User: My target is an archaeal winged helix-turn-helix domain-containing protein: MGQAEVVNFLKKCEKPVTRKEIADGLNWDPIRVSRLLKDLLKGKDIDFIEHQRDEASKLVGYVLLRRTRFFFLVEGYGD

The starting design is a 79-residue minibinder: MEKKVGITLDEFEELADAVEKEMGEETADELEYYFEKMLKGKLSDEDRKKFRKLFEKILKRLKDEKAWKLLEKIVKALQ

Predicted structure:
Amino acid sequence: MGQAEVVNFLKKCEKPVTRKEIADGLNWDPIRVSRLLKDLLKGKDIDFIEHQRDEASKLVGYVLLRRTRFFFLVEGYGD
Amino acid sequence: MEKKVGITLDEFEELADAVEKEMGEETADELEYYFEKMLKGKLSDEDRKKFRKLFEKILKRLKDEKAWKLLEKIVKALQ
Repeated sequence: MGQAEVVNFLKKCEKPVTRKEIADGLNWDPIRVSRLLKDLLKGKDIDFIEHQRDEASKLVGYVLLRRTRFFFLVEGYGD
Repeated sequence: MEKKVGITLDEFEELADAVEKEMGEETADELEYYFEKMLKGKLSDEDRKKFRKLFEKILKRLKDEKAWKLLEKIVKALQ
């Protein structure tokens, strides 16, 4: 429940996005989003690229606290 | 900023990594969520209660001594 909403959000994204960006975009608790992302990763519907804290902070334009995963839909989803 | 939260950002990343390893990604994500609010001065009274409950959970189970001491510094700063 909620996986479809995460997928639909990612379909609108032109670039990989963080968990926080997904949570903010959906106006959901980041903890809920973390669980949904774990399930979506297990199903191979999404993937991620990980950036170290400094690079990740540059990509989002504000200070991040940790190395951060940027999520995207696996190519060919919904074909 | 260190006086407000008790540790540096590098120290927080080390703490969060230890929590993730020992207690899972969801617990580490929750720690990050409240620590960020603490940094920004946005902890509500409800947030503070939840953050204290999270501290108790982590302090009982976290075995990494260095990480445990880092968490204790945050707890002192929260009071």

How does it sit on the target?

Advisor: Every structure and binding outcome here is a computed prediction, with nothing measured experimentally. Two binder helices face an arginine-rich surface. Helix 1 forms salt bridges with target Arg53, Arg66 and Arg67, and helix 2 with target Arg19, Lys20, Arg35 and Arg69. Both rest against Leu65 in a target loop. Each variant is built on the best design so far, the template.

User: Take L9R, E13M, D17S and E32K. Binder Leu9's backbone hydrogen-bonds to target Arg53, Glu13 pairs with that arginine, Asp17 pairs with target Arg66 and Arg67, and Glu32 touches target Leu65 and Arg66. True or false: this variant is predicted to bind less tightly than the template.

Advisor: True, much less tightly, and no reliable pose emerges. Removing three acids while adding two positive charges probably clashes with this basic surface, though no single substitution can be blamed.

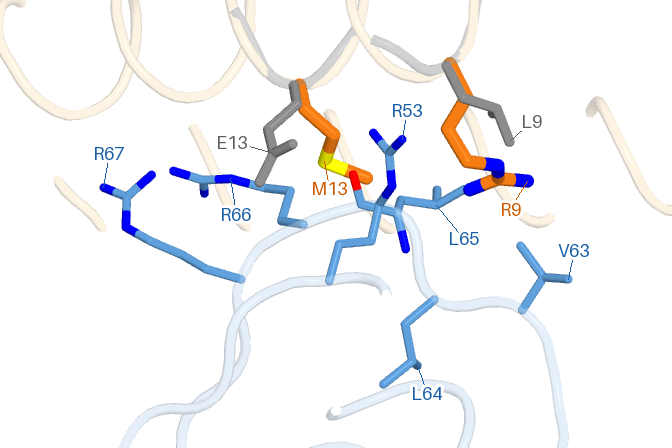
E13M and L9R are overlaid on the earlier pose near target Arg53, Leu65, Arg66 and Arg67, with old side chains gray, new ones orange and target residues blue. Each close-up shows one of several predicted models, with close polar atoms joined by dashes; only those that persist from model to model count as bonds in the text.

User: D29F replaces a helix 2 aspartate that pairs with target Arg19 and hydrogen-bonds to target Ser34. Is predicted binding better, worse or the same?

Advisor: Far better, and this becomes the template. Phe29 lies against target Arg19, Pro30, Ile31 and Ser34. Covering that patch with a broad ring seems worth more than the polar bonds it replaces.

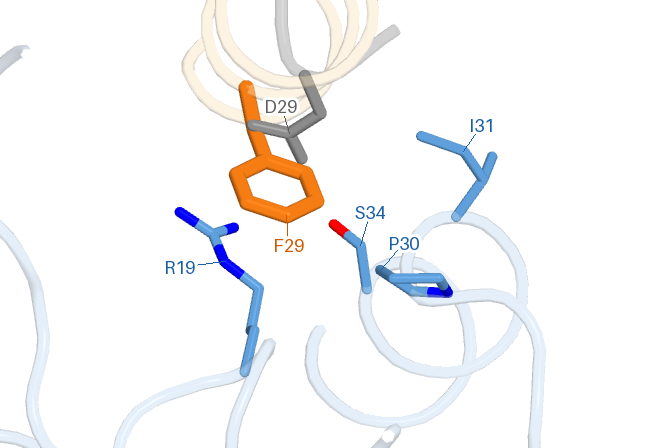
D29F is shown with target Arg19, Pro30, Ile31 and Ser34.

User: F29R swaps the ring on that patch for arginine. In which direction does it push predicted binding?

Advisor: Sharply downward. The ring's packing is lost and Arg29 sits near target Arg19, where the like charges probably repel.

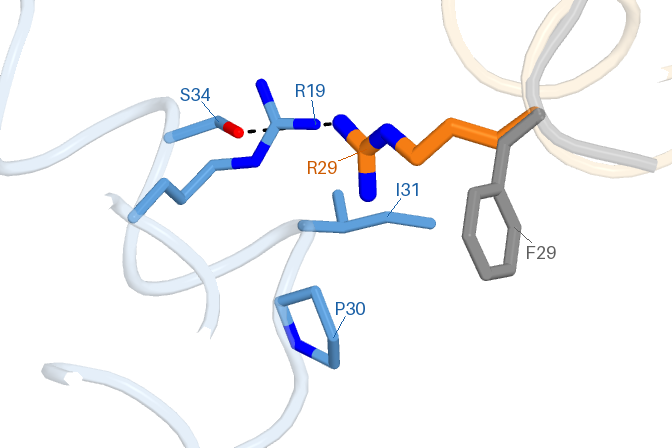
F29R is shown with target Arg19, Pro30, Ile31 and Ser34, the old binder overlaid on the new pose.

User: Consider L9P, E13D, E25I and E72K. Leu9 touches target Arg53 and Leu65, Glu13 contacts target Arg53, Arg66 and Arg67, Glu25 pairs with target Arg19 and Arg69, and Glu72 has no consistent partner. Upgrade or downgrade?

Advisor: A large predicted downgrade, with a shifted pose. Pro9 only grazes the target, Asp13 pairs with target Arg66, Ile25 meets target Lys38, and Lys72 stays unengaged. Proline may disturb helix 1 and the lost salt bridges may matter, but the effects cannot be separated.

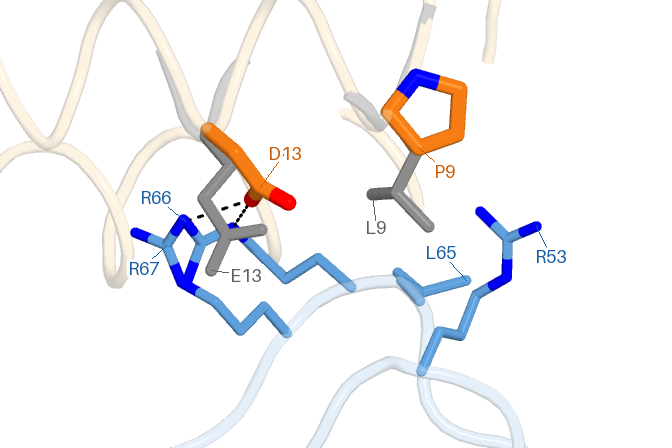
E13D and L9P are shown with target Arg53, Leu65, Arg66 and Arg67, the old binder overlaid on the new pose.

User: F12K changes a helix 1 ring resting on target Leu65. True or false: predicted binding weakens.

Advisor: True, greatly. Lys12 still reaches target Leu65, but two hydrogen bonds from elsewhere in helix 1 to that loop disappear. A flexible, charged side chain is probably a poor partner for leucine.

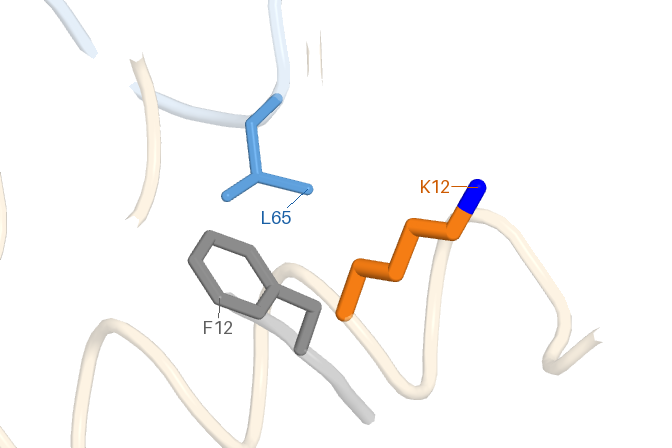
F12K is shown with target Leu65.

User: Next are A16E, E26W, E30D and Y34N. Ala16 contacts target Arg66, Glu26 pairs with target Arg35 and Lys38, Glu30 contacts target Ile31 and Arg35, and Tyr34 grazes that isoleucine. Better, worse or the same?

Advisor: Far worse, by prediction. Glu16 pairs with target Arg66 and Trp26 meets target Ile31, while Asp30 and Asn34 have no lasting contacts. The shorter side chains may loosen helix 2's hold, though none is tested alone.

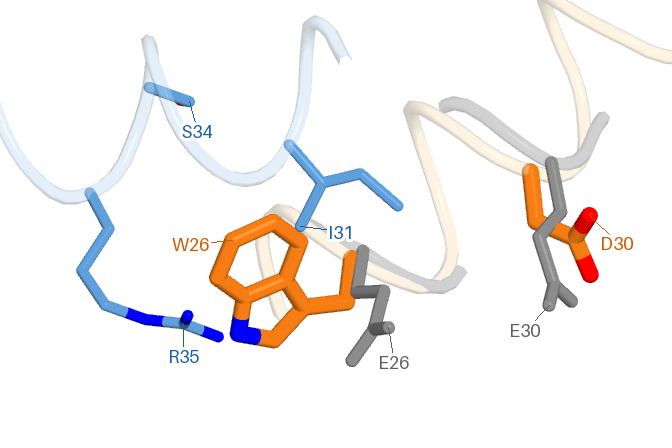
E26W and E30D are shown with target Ile31, Ser34 and Arg35, the old binder overlaid on the new pose.

User: E25T replaces the helix 2 acid bridging target Arg19 and Arg69. Which way does predicted binding move?

Advisor: Steeply downward. Thr25 merely brushes target Arg69. It probably lacks both the reach and the charge to hold the two arginines.

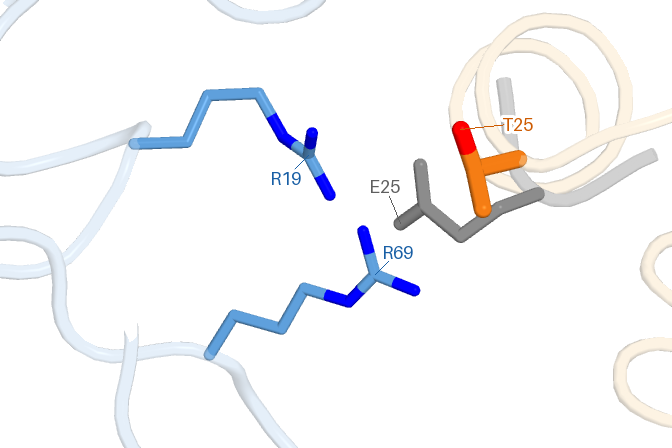
E25T is shown with target Arg19 and Arg69.

User: E26Q changes its neighbour, which pairs with target Arg35 and Lys38. Upgrade or downgrade?

Advisor: A predicted upgrade, so E26Q joins D29F in the template. Gln26 gives up those salt bridges to rest against target Ser34 and hydrogen-bond with it. A neutral amide apparently suits this spot better than an acid.

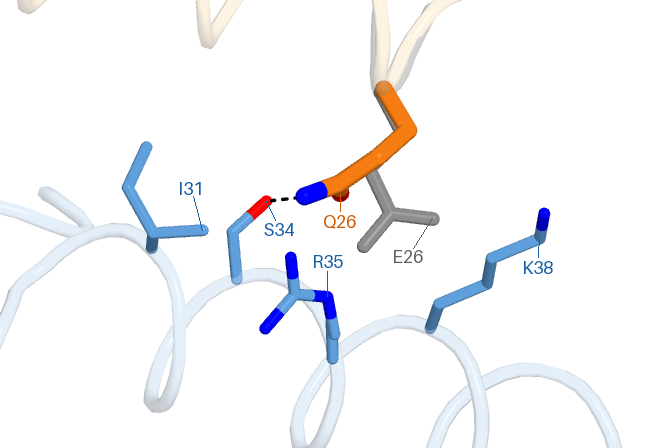
E26Q is shown with target Ile31, Ser34, Arg35 and Lys38.

User: Now take D10F, A18V, Y33V and F35V. Asp10 pairs with target Arg53, Ala18 has no regular contact, Tyr33 lies on target Pro30 and Ile31, and Phe35 on target Leu65. True or false: this variant is predicted to bind less tightly.

Advisor: False; it is predicted to bind more tightly, and all four enter the template. Val33 and Val35 keep the rings' partners, while Phe10 and Val18 make no stable target contact. Binder Met1 now reaches target Leu65. Smaller hydrophobic side chains may let the helices settle better, but the credit belongs to the group.

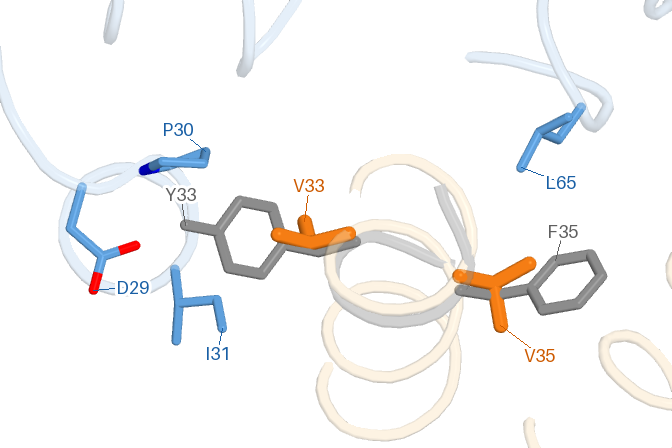
Y33V and F35V are shown with target Pro30, Ile31 and Leu65.

User: Q26D replaces the amide hydrogen-bonded to target Ser34. Is predicted binding better, worse or the same?

Advisor: Worse. Asp26 trades that bond for a salt bridge with target Lys38. Both acids trail glutamine here, suggesting that the serine contact is the more useful one.

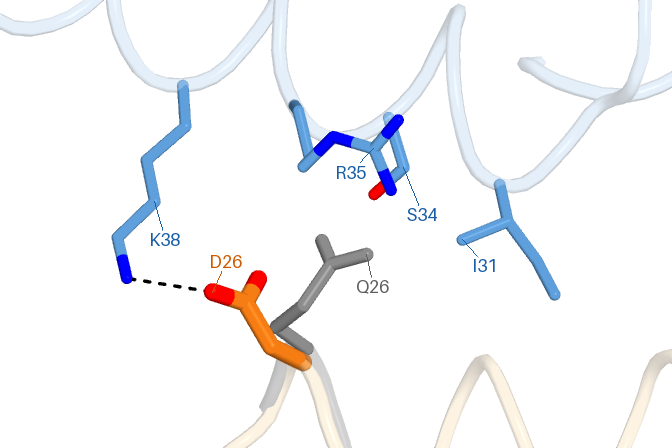
Q26D is shown with target Ile31, Ser34, Arg35 and Lys38.

User: E30K reverses a helix 2 charge. Glu30 touches target Ile31 and pairs with target Arg35. In which direction does predicted binding go?

Advisor: It stays about level, and the template keeps Glu30. Lys30 still touches target Ile31, although it brings a positive charge near target Arg35. That salt bridge may contribute little, or new contacts elsewhere may compensate.

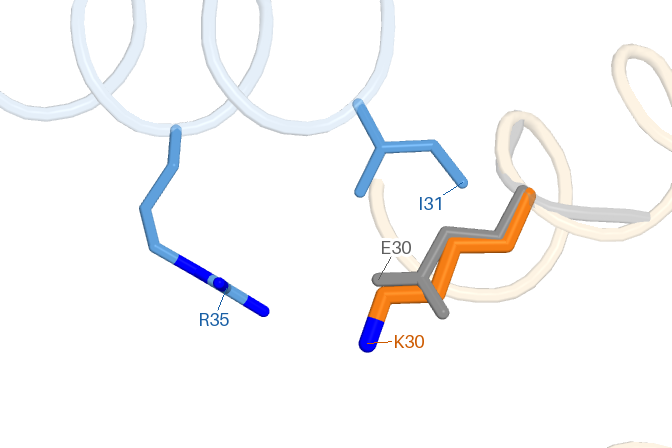
E30K is shown with target Ile31 and Arg35.

User: F29D restores the original aspartate where the ring now covers target Arg19, Lys20, Pro30 and Ser34. Upgrade or downgrade?

Advisor: A large predicted downgrade. Asp29 regains its bonds to target Arg19 and Ser34, but binder Glu25 loses its bridge to that arginine. The ring's packing seems to matter in this template too.

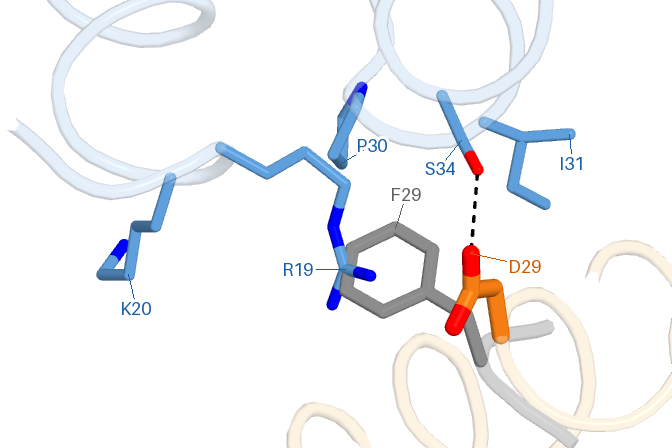
F29D is shown with target Arg19, Lys20, Pro30 and Ser34.

User: F29L puts leucine in place of the same ring. True or false: predicted binding is weaker than the template's.

Advisor: True, far weaker. Leu29 hardly reaches target Arg19 and Ser34. Hydrophobicity alone appears insufficient without phenylalanine's size and flat face.

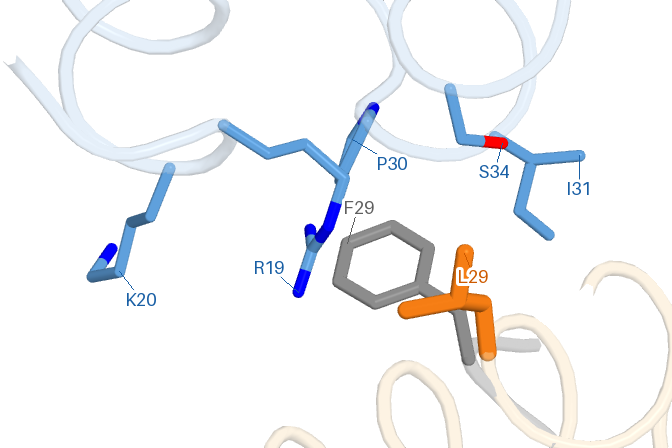
F29L is shown with target Arg19, Lys20, Pro30 and Ser34.

User: K40D alters a helix 2 lysine with no persistent target contact in this template. Better, worse or the same?

Advisor: About the same in the predictions, so the template stands. Asp40 finds no partner either, which likely explains why its charge matters little.

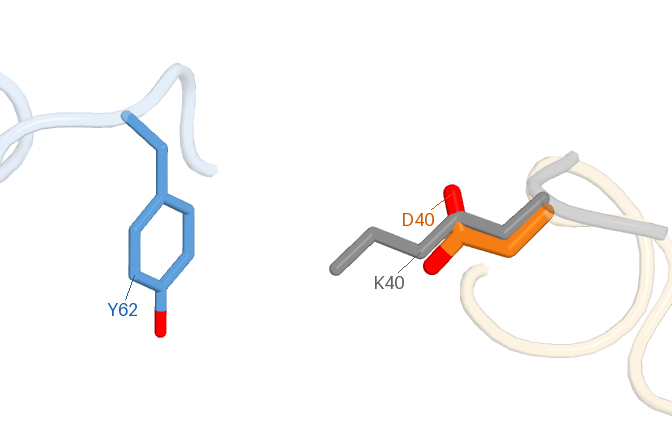
K40D is shown with target Tyr62.

User: D17I replaces the helix 1 acid paired with target Arg66 and Arg67. Which way does it push predicted binding?

Advisor: Downward. Ile17 only skims target Arg66, and binder Ala16 loses its hold on that residue. The likely cost is that a nonpolar side chain cannot replace the salt bridges.

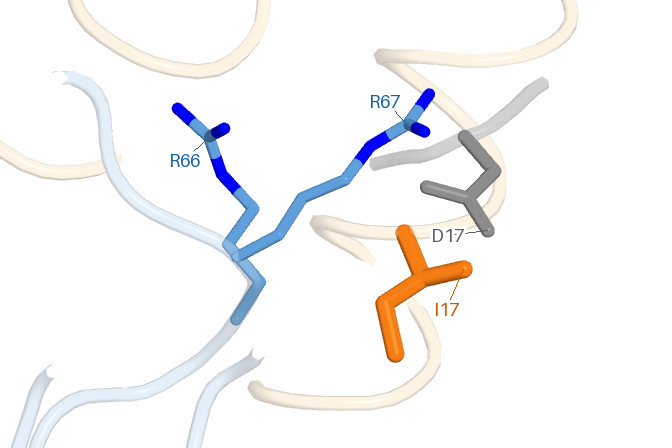
D17I is shown with target Arg66 and Arg67.

User: Consider F12N, A16D, Q26S and E36V. The old residues contact target Leu65, Arg66, Ser34 and Lys20, respectively. Upgrade or downgrade?

Advisor: A large predicted downgrade, with no pose dependable enough to read contacts from. Losing Phe12 may contribute, given F12K, but four substitutions together leave the cause open.

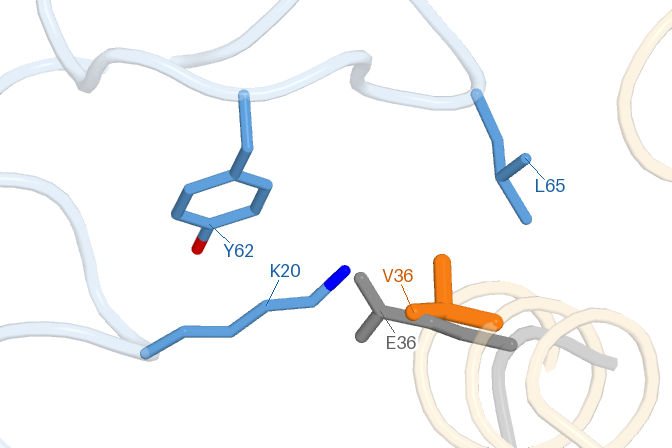
E36V is overlaid on the earlier pose near target Lys20, Tyr62 and Leu65.

User: Which design comes out best overall?

Advisor: The one carrying D10F, A18V, E26Q, D29F, Y33V and F35V: MEKKVGITLFEFEELADVVEKEMGEQTAFELEVYVEKMLKGKLSDEDRKKFRKLFEKILKRLKDEKAWKLLEKIVKALQ

It is predicted to bind far better than the start, with a confidently modelled interface.

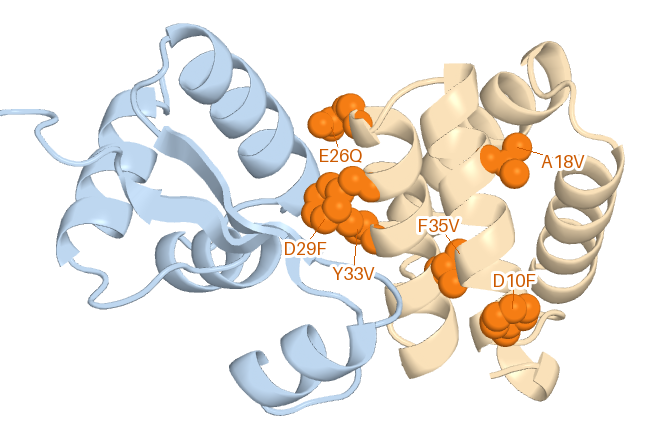
The final complex has the target in pale blue, the binder in pale orange and the side chains that differ from the start as orange spheres.

User: What does this target want from a binder?

Advisor: The predictions favor hydrophobic anchors flanked by well-placed acids. Single substitutions support Phe29 against target Arg19, Lys20, Pro30 and Ser34, and Phe12 against target Leu65. They also support Glu25 bridging target Arg19 and Arg69, Asp17 bridging target Arg66 and Arg67, and neutral Gln26 beside target Ser34.

Binder Leu9, Val33 and Val35 add packing, and Glu13, Glu20, Glu32 and Glu36 add salt bridges, though their individual worth is untested. Binder positions 30 and 40 tolerate charge reversal.

The predictions disfavor a charged residue or leucine at binder position 29, lysine at 12, an acid at 26, and removing the acids at 17 or 25. Even on this basic surface, a modelled salt bridge can be worth less than a well-fitted ring or a neutral hydrogen bond.